The target is ketosteroid isomerase, from bacteria.

Target sequence: MRPMDQQTGIAENKQVVLDFYAAGERGDMDSCLALLADDVTWTNIGTTRFSGTYAGKQAVVEQLLGPLFGLLKEGIASTLESLVAEGDMVVALTRGRAETLDGRPYNNSYCQVMRIRNGQIAAVREYFDTALTNDVFGPG
Starting nanobody, numbered sequentially from its first residue: EVQLVESGGGLVQAGGSLRLFCAASGFRFSNSMLAWLRQAPGKRREWVALILSDGTARYADSVKDRFTISRDNAKNTVSLQMNSLKPEDTAIYFCARLSLVAKDLWGQGTQVTVSS

A model of the two together, with the target as the first chain:
């Protein structure tokens, strides 16, 4: 890949991630899901109760989102703080604001490493404060 | 103003059926993911069913084959048909609009009580 082609691809890759967050903020799930590849993988690092790899859009929706919805008062409100990109990878730094059902704050910080393929997010590897997660929700 | 308003709750005998409704306003319903969750006394809230904009539905194992979620995009409603009800289905049932990155939207809930 030539540097100029890689640079234009980087801007397009960043835009995919920006579009994903913008759609999510407006509640447009169709657009969010369309930006995920059908075979997307979502990996949460560590050994928490939410850790592991969720393969496919179906697994992300059912196995990651479902259990999380049951433990939080209003889900997680994400603030996208910055994006860094190289090649087909985009890294998003975000902060989450959330509250458990019994009122305990859960304000984690996230580093999401995303691989972009054909204008879609093909993989997410998510790094976060696993000590906070275990403290709030108990170990897995 | 964003609103999700549940209705259809009540008292029902075990083995019976009940249909819940959720009326939505104040957001674009047709491209949203909707869900029903429930909270029984003394227990954590658990998800029950979800439905994508295209009608694809998924269910928690505890209600699979007994409950059916559906949506009517023309009327901005989501419903939950509950069959073969058991006392352990007794809970407050909540309708929600789910998001991947923003706060979810919730209704006030409707009580379902299943007597033995």
């Amino acid at each position: 890949m030539r540097p100029m082609d890689q640079q234009t691809g980087i801007a397009e890759n960043k835009q995919v991630v920006l579009d994903f967050y913008a759609a999510g903020e407006r509640g447009d799930m169709d657009s969010c899901l369309a930006l995920l590849a059908d075979d997307v993988t979502w990996t949460n690092i560590g050994t928490t109760r939410f850790s592991g790899t969720y393969a496919g859009k179906q697994a992300v929706v059912e196995q990651l989102l479902g259990p999380l919805f049951g433990l939080l008062k209003e889900g997680i409100a994400s603030t996208l703080e910055s994006l860094v990109a190289e090649g087909d990878m985009v890294v998003a730094l975000t902060r989450g604001r959330a509250e458990t059902l019994d009122g305990r704050p859960y304000n984690n910080s996230y580093c999401q490493v995303m691989r972009i393929r054909n204008g879609q997010i093909a993989a997410v590897r998510e790094y976060f404060d696993t000590a906070l997660t275990n403290d709030v929700f108990g170990p897995g | 103003e964003v609103q999700l308003v549940e209705s259809g709750g009540g008292l029902v005998q075990a083995g019976g059926s009940l249909r819940l409704f959720c009326a939505a306003s104040g957001f674009r319903f047709s491209n949203s993911m909707l869900a029903w969750l429930r909270q029984a006394p003394g227990k954590r809230r658990e998800w029950v069913a979800l439905i994508l904009s295209d009608g694809t539905a998924r269910y928690a194992d505890s209600v699979k084959d007994r409950f059916t979620i559906s949506r009517d995009n023309a009327k901005n409603t989501v419903s939950l048909q509950m069959n073969s009800l058991k006392p352990e289905d007794t809970a407050i049932y909540f309708c929600a609009r789910l998001s991947l990155v923003a706060k979810d939207l919730w209704g006030q809930g409707t009580q379902v009580t299943v007597s033995s």

No binding has been measured here: the structures, and every verdict on how well a design binds, are a model's predictions.

## Variant 1: R58W and L98V

Two replacements come together, R58W in CDR2 and L98V in CDR3, and the variant ranks far better than the starting design. It becomes the incumbent. The model can't place the start with confidence, so there are no earlier contacts to compare. Now W58 lies against the target's helical residues L33, Q58, V61 and E62, while V98 touches the target's F69. A plausible reason is that a broad aromatic ring covers this largely nonpolar patch better than a charged arginine does. The pair doesn't show how much each replacement contributes.

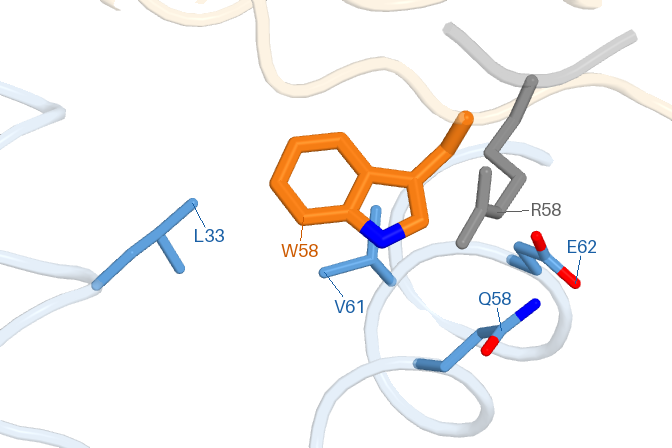
The nanobody's R58W replacement beside target residues L33, Q58, V61 and E62, with the old side chain gray, the new one orange and the target blue. Here and below, any dashes link polar atoms that lie close in one sampled model; the text follows the consensus of the predictions, so the two can differ.

## Variant 2: N31D and D104V

N31D changes CDR1 and D104V changes CDR3. Together they are predicted to bind far more weakly, so the incumbent stays. In the incumbent, N31 sits against the target's D28 and shares a backbone-to-backbone hydrogen bond with M29. D104 pairs backbone to backbone with E74, and its side chain hydrogen-bonds to the backbone of G75. The model finds no dependable placement for the variant. Perhaps the new acid at 31 is repelled by the target's D28 and D30, but valine's loss of a polar group at 104 could matter as much.

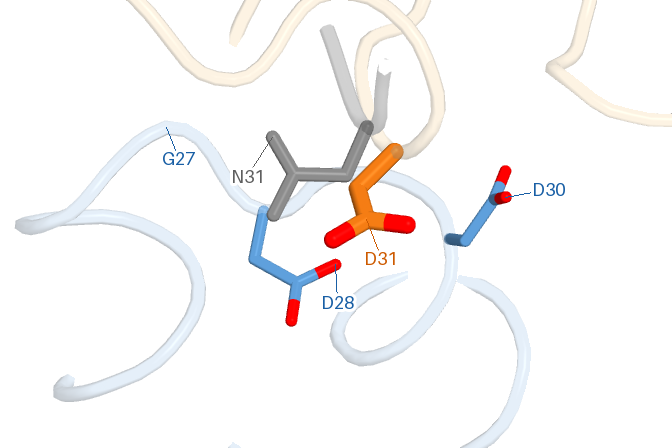
The nanobody's N31D replacement near target residues G27, D28 and D30.

## Variant 3: S32Q and K103S

Here S32Q in CDR1 joins K103S in CDR3. The result is a large predicted loss, and the incumbent is kept. S32 makes only slight contact with the target's G27, whereas K103 forms a salt bridge with E74 in a target loop. Serine carries no charge to answer that glutamate, which may be part of the problem. With both positions changed and no confident placement to inspect, the share of each stays open.

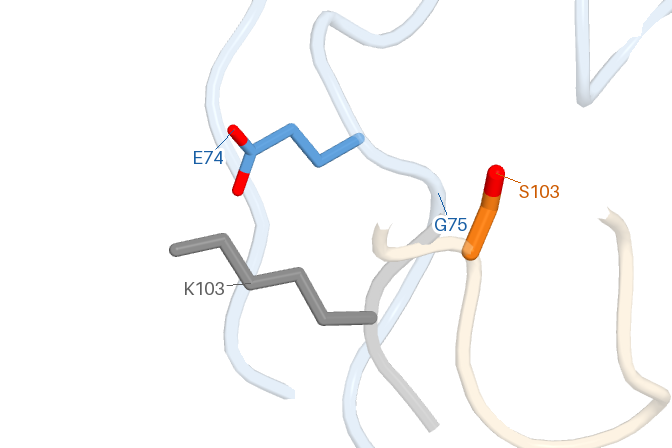
The nanobody's K103S replacement near target residues E74 and G75, with the variant laid onto the earlier design's pose.

## Variant 4: S99I and L100A

Two CDR3 neighbors change, S99I and L100A, and the variant ranks far worse. The incumbent holds. Before the change, the S99 side chain hydrogen-bonds to the backbone of the target's G24, and L100 fills a greasy spot between F20, M29 and L65. Isoleucine can't make that hydrogen bond, and alanine is too small to cover what leucine covers. Either could plausibly hurt; the predicted pose is lost, and the pair doesn't separate them.

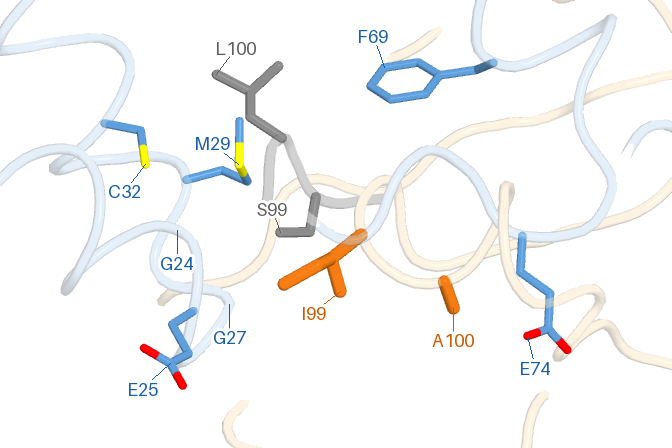
The nanobody's S99I and L100A replacements near target residues G24, E25, G27, M29, C32, F69 and E74, with the variant laid onto the earlier design's pose.

## Variant 5: N31G and D104H

Positions 31 and 104 change again, this time to glycine and histidine. N31G with D104H ranks better, a plain gain rather than a large one, and becomes the incumbent. G31 gives up the side-chain contact with D28 but keeps its backbone hydrogen bond with M29. H104 still hydrogen-bonds to the backbone of G75 and now also lies against F69, K73 and E74. Histidine's larger, partly aromatic side chain may explain the wider contact. There is a price: L37, R45 and V101 each lose a contact. Which replacement drives the gain is unresolved.

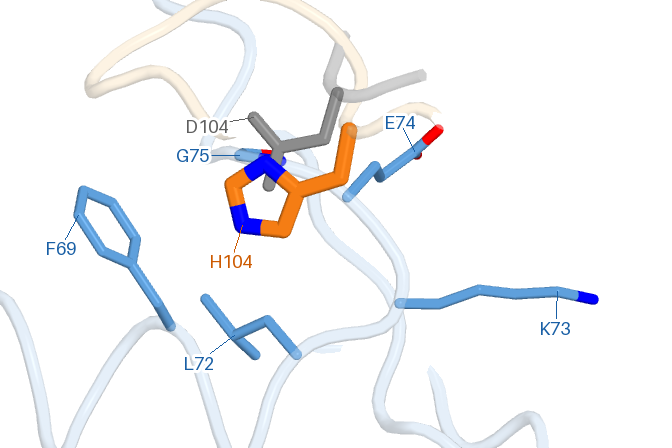
The nanobody's D104H replacement among target residues F69, L72, K73, E74 and G75.

## Variant 6: S99T

One CDR3 replacement, S99T, is predicted to bind far more weakly, and the incumbent remains. S99 touches the target's G24, G27, M29, F69 and G75 only lightly in the incumbent's model. T99 sits more firmly on G27, and the nanobody's M33 even gains contact with F69. These contacts don't explain so large a drop. Threonine is bulkier than serine, so a tight fit is one possibility, but no more than that.

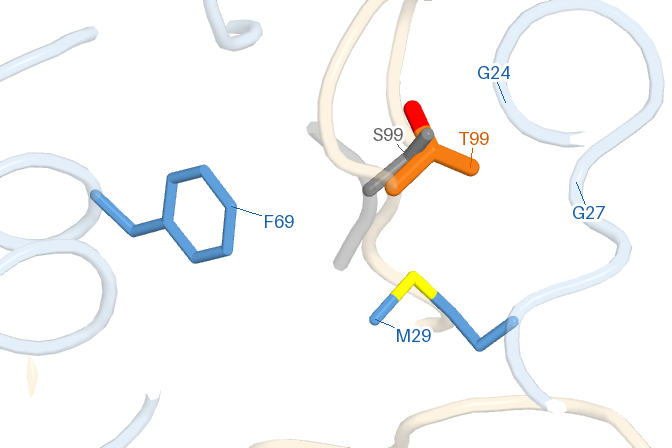
The nanobody's S99T replacement near target residues G24, G27, M29 and F69.

## Variant 7: V101F

V101F, also in CDR3 and also alone, ranks far better and becomes the incumbent. V101 rests on the target's helical residues G24 and E25. F101 keeps both and extends to F20, Y21 and S78, while M33 picks up F69. The likely reason is size and aromatic character: phenylalanine offers much more nonpolar surface to a neighborhood that includes two aromatic residues. Because nothing else changes, the predicted gain belongs to this replacement.

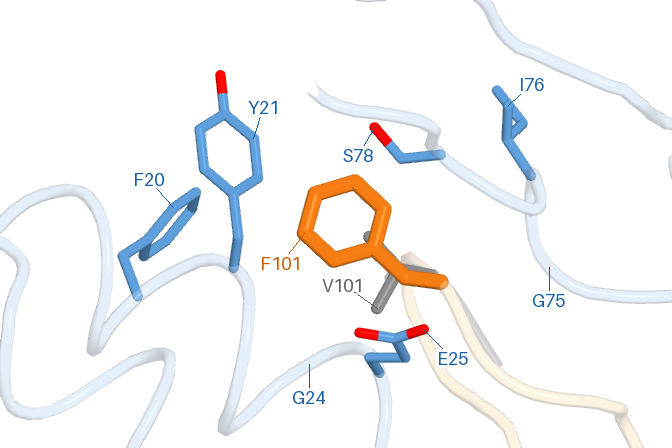
The nanobody's V101F replacement among target residues F20, Y21, G24, E25, G75, I76 and S78.

## Variant 8: R97F and V98Y

R97F and V98Y put two aromatic residues side by side in CDR3. This is a large predicted loss, so the incumbent stands. Position 97 grazes the target's G27 before and after. Y98 keeps F69 and adds a hydrogen bond to the backbone of G70, which looks favorable by itself. Elsewhere, though, M33 and L50 lose F69, and L100 loses its backbone pairing with I76. Extra bulk may be displacing these neighbors, though the pair leaves the culprit uncertain.

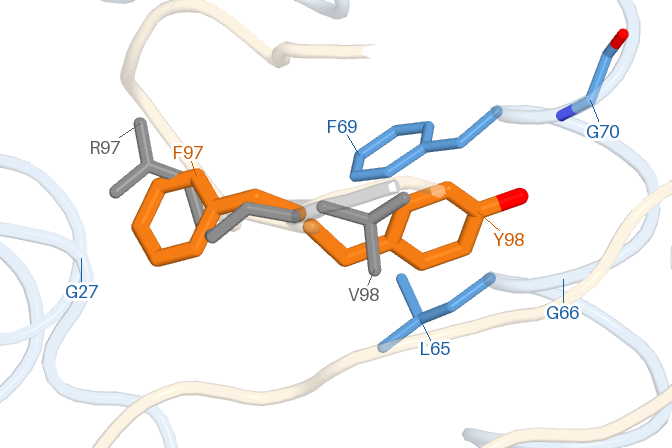
The nanobody's R97F and V98Y replacements near target residues G27, L65, G66, F69 and G70.

## Variant 9: K103H

K103H, a single CDR3 replacement, ranks about level with the incumbent, which is retained. K103 only brushes the target's E74 in the current model. H103 sits against that glutamate and hydrogen-bonds to it, and the backbone of H104 gains a hydrogen bond to E74 too. Those additions bring no clear predicted benefit, and the contacts don't say why.

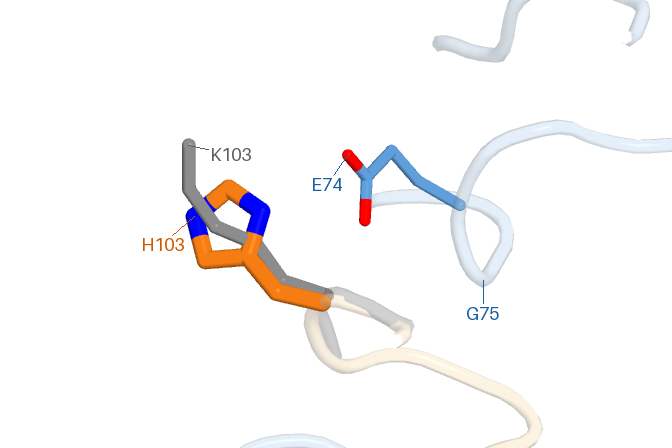
The nanobody's K103H replacement near target residues E74 and G75.

## Variant 10: S99Y and L100S

S99Y and L100S revisit the two CDR3 neighbors, and the variant ranks far worse. The incumbent is unchanged. It has S99 bonded to the backbone of G24 and touching M29, with L100 on F20, M29 and L65 and paired through its backbone with I76. The model no longer offers a trustworthy pose. Small, polar serine is a poor substitute for leucine among those nonpolar residues, a likely factor, but bulky Y99 may contribute too.

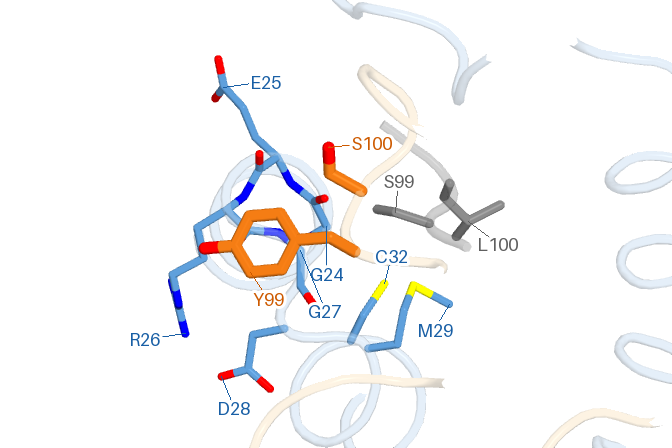
The nanobody's S99Y and L100S replacements near target residues G24, E25, R26, G27, D28, M29 and C32, with the variant laid onto the earlier design's pose.

## Variant 11: L50Q

L50Q, alone in CDR2, is predicted to bind far more weakly, and the incumbent carries on. L50 lies against the target's F69; Q50 merely skims V61 and G66. M33 also loses F69, and W47 loses E62 and P67. A new salt bridge from R28 to D28 and a contact from L100 to C32 don't compensate. Polar glutamine probably suits the space beside a phenylalanine less well than leucine.

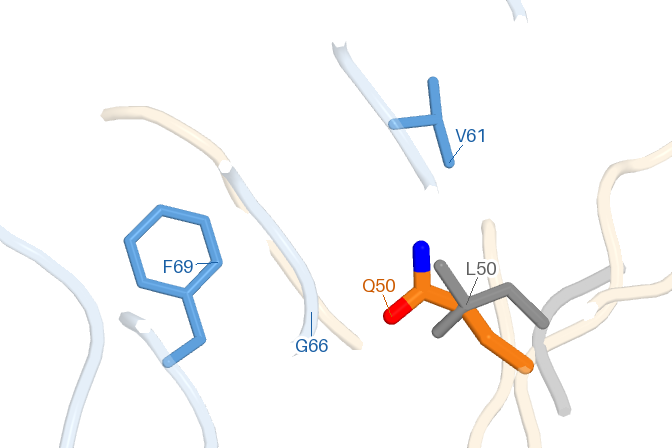
The nanobody's L50Q replacement near target residues V61, G66 and F69.

## Variant 12: L52H and L100T

L52H in CDR2 and L100T in CDR3 make another large predicted loss, leaving the incumbent in place. L52 covers M29, D30 and L33 on the target, and L100 covers F20, M29 and L65. Both replacements put more polar side chains against mostly nonpolar surroundings, a reasonable explanation for the lost pose. Their separate effects can't be read from this variant.

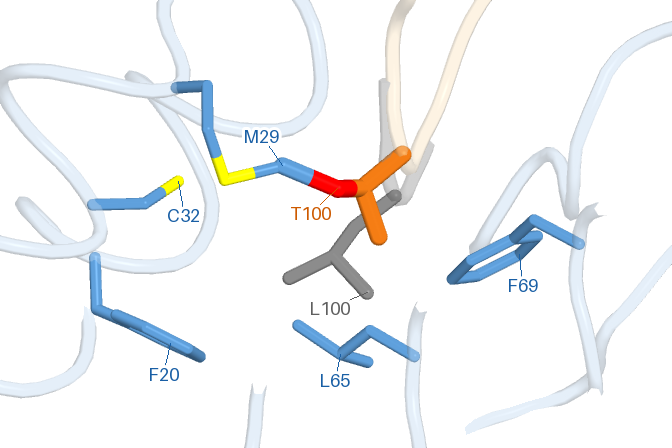
The nanobody's L100T replacement near target residues F20, M29, C32, L65 and F69.

## Variant 13: H104K

H104K, a lone CDR3 replacement, ranks far worse, and the incumbent stays. H104 touches F69, K73 and E74 and hydrogen-bonds to the backbone of G75. With K104, no confident placement emerges. Lysine's positive charge close to the target's own K73 may be unfavorable, even with E74 nearby.

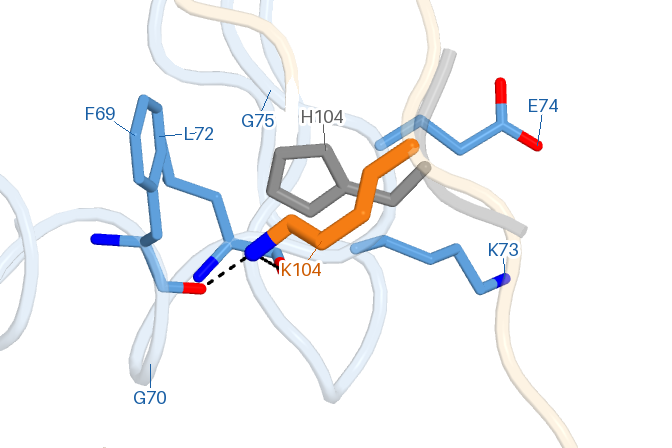
The nanobody's H104K replacement near target residues F69, G70, L72, K73, E74 and G75.

## Variant 14: S53N and W58M

S53N and W58M both fall in CDR2, and together they are predicted to bind far more weakly. The incumbent is kept. S53 hydrogen-bonds to the target's D30 through both backbone and side chain, while W58 spans L33, Q58, V61 and E62. The pose is lost. Methionine is nonpolar but lacks tryptophan's broad ring, which may matter; the part played by S53N is unknown.

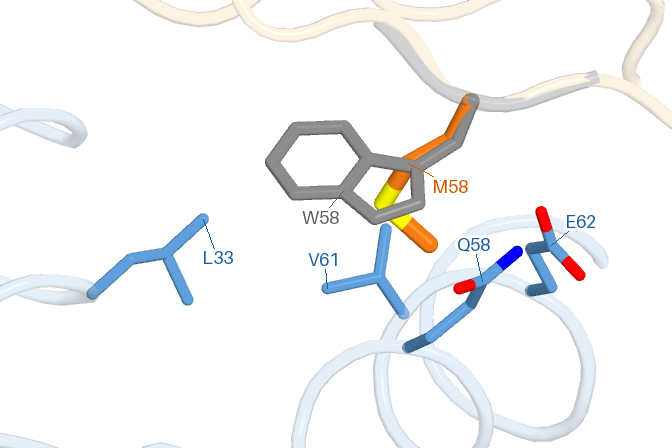
The nanobody's W58M replacement near target residues L33, Q58, V61 and E62, with the variant laid onto the earlier design's pose.

## Variant 15: F101M and H104V

F101M and H104V, both in CDR3, rank far worse than the incumbent, which stands. M101 keeps F20, Y21, G24 and S78 but drops E25. V104 drops F69, K73 and the hydrogen bond to G75, though it gains a backbone pairing with E74. A102 also loses its backbone bond with G75. Losing two ring-bearing side chains at once is a likely cause, with the balance between them unsettled.

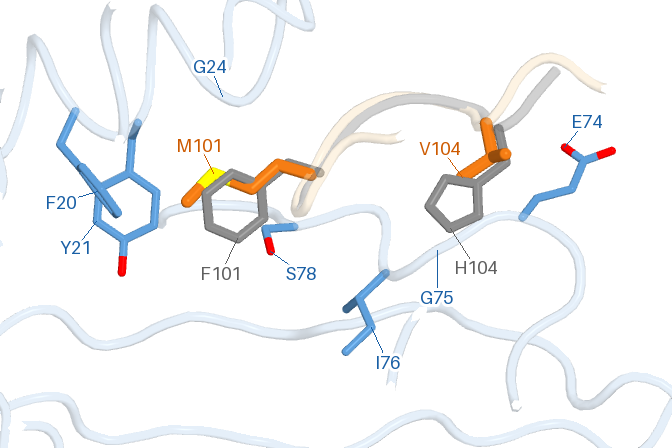
The nanobody's F101M and H104V replacements near target residues F20, Y21, G24, E74, G75, I76 and S78.

## The final design

The best design overall is the V101F variant, which also carries R58W, L98V, N31G and D104H. It ranks far better than the start, and its predicted interface is confident.

Final nanobody: EVQLVESGGGLVQAGGSLRLFCAASGFRFSGSMLAWLRQAPGKRREWVALILSDGTAWYADSVKDRFTISRDNAKNTVSLQMNSLKPEDTAIYFCARVSLFAKHLWGQGTQVTVSS

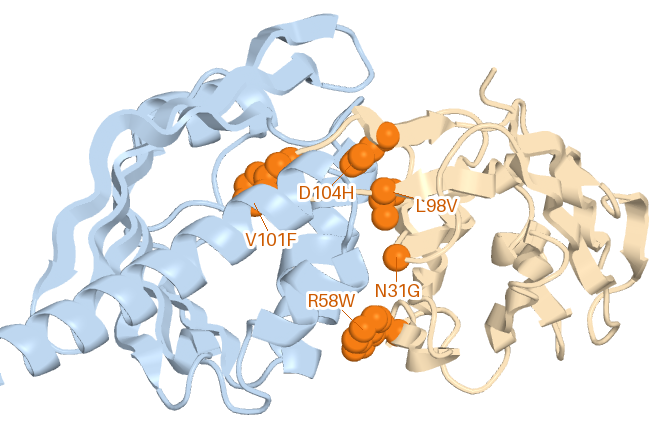
The whole final complex, with the target pale blue, the nanobody pale orange and the side chains that differ from the start shown as orange spheres.

## What this target wants from a binder

The predictions favor nonpolar side chains over the target's helices and F69. F101 has the clearest support, since V101F alone brings a large predicted gain. L50 is also well supported: glutamine alone is costly there. W58 and L100 look important, and every replacement tried at L100 (alanine, serine, threonine) accompanies a large loss, but always with a partner. L52 and V98 fit the same pattern, with the same doubt.

Polar contacts need closer matching. At 99, the predictions favor small serine; even threonine alone is costly. At 104, histidine is favored for reaching F69, K73 and E74 while bonding to the backbone of G75. Lysine fares badly there by itself, and valine does so in two pairs. At 103, lysine and histidine rank alike beside E74, while serine appears only in a failed pair. At 31, glycine works and keeps the backbone bond to M29; aspartate, near D28 and D30, sits in a failed pair. S53, bonded to D30, is best left alone until it is tested singly.

What to avoid, on these predictions, is polarity facing F69, lysine at 104 near K73, and added bulk at 99. More contacts are no guarantee either: several variants gain some and still rank far worse.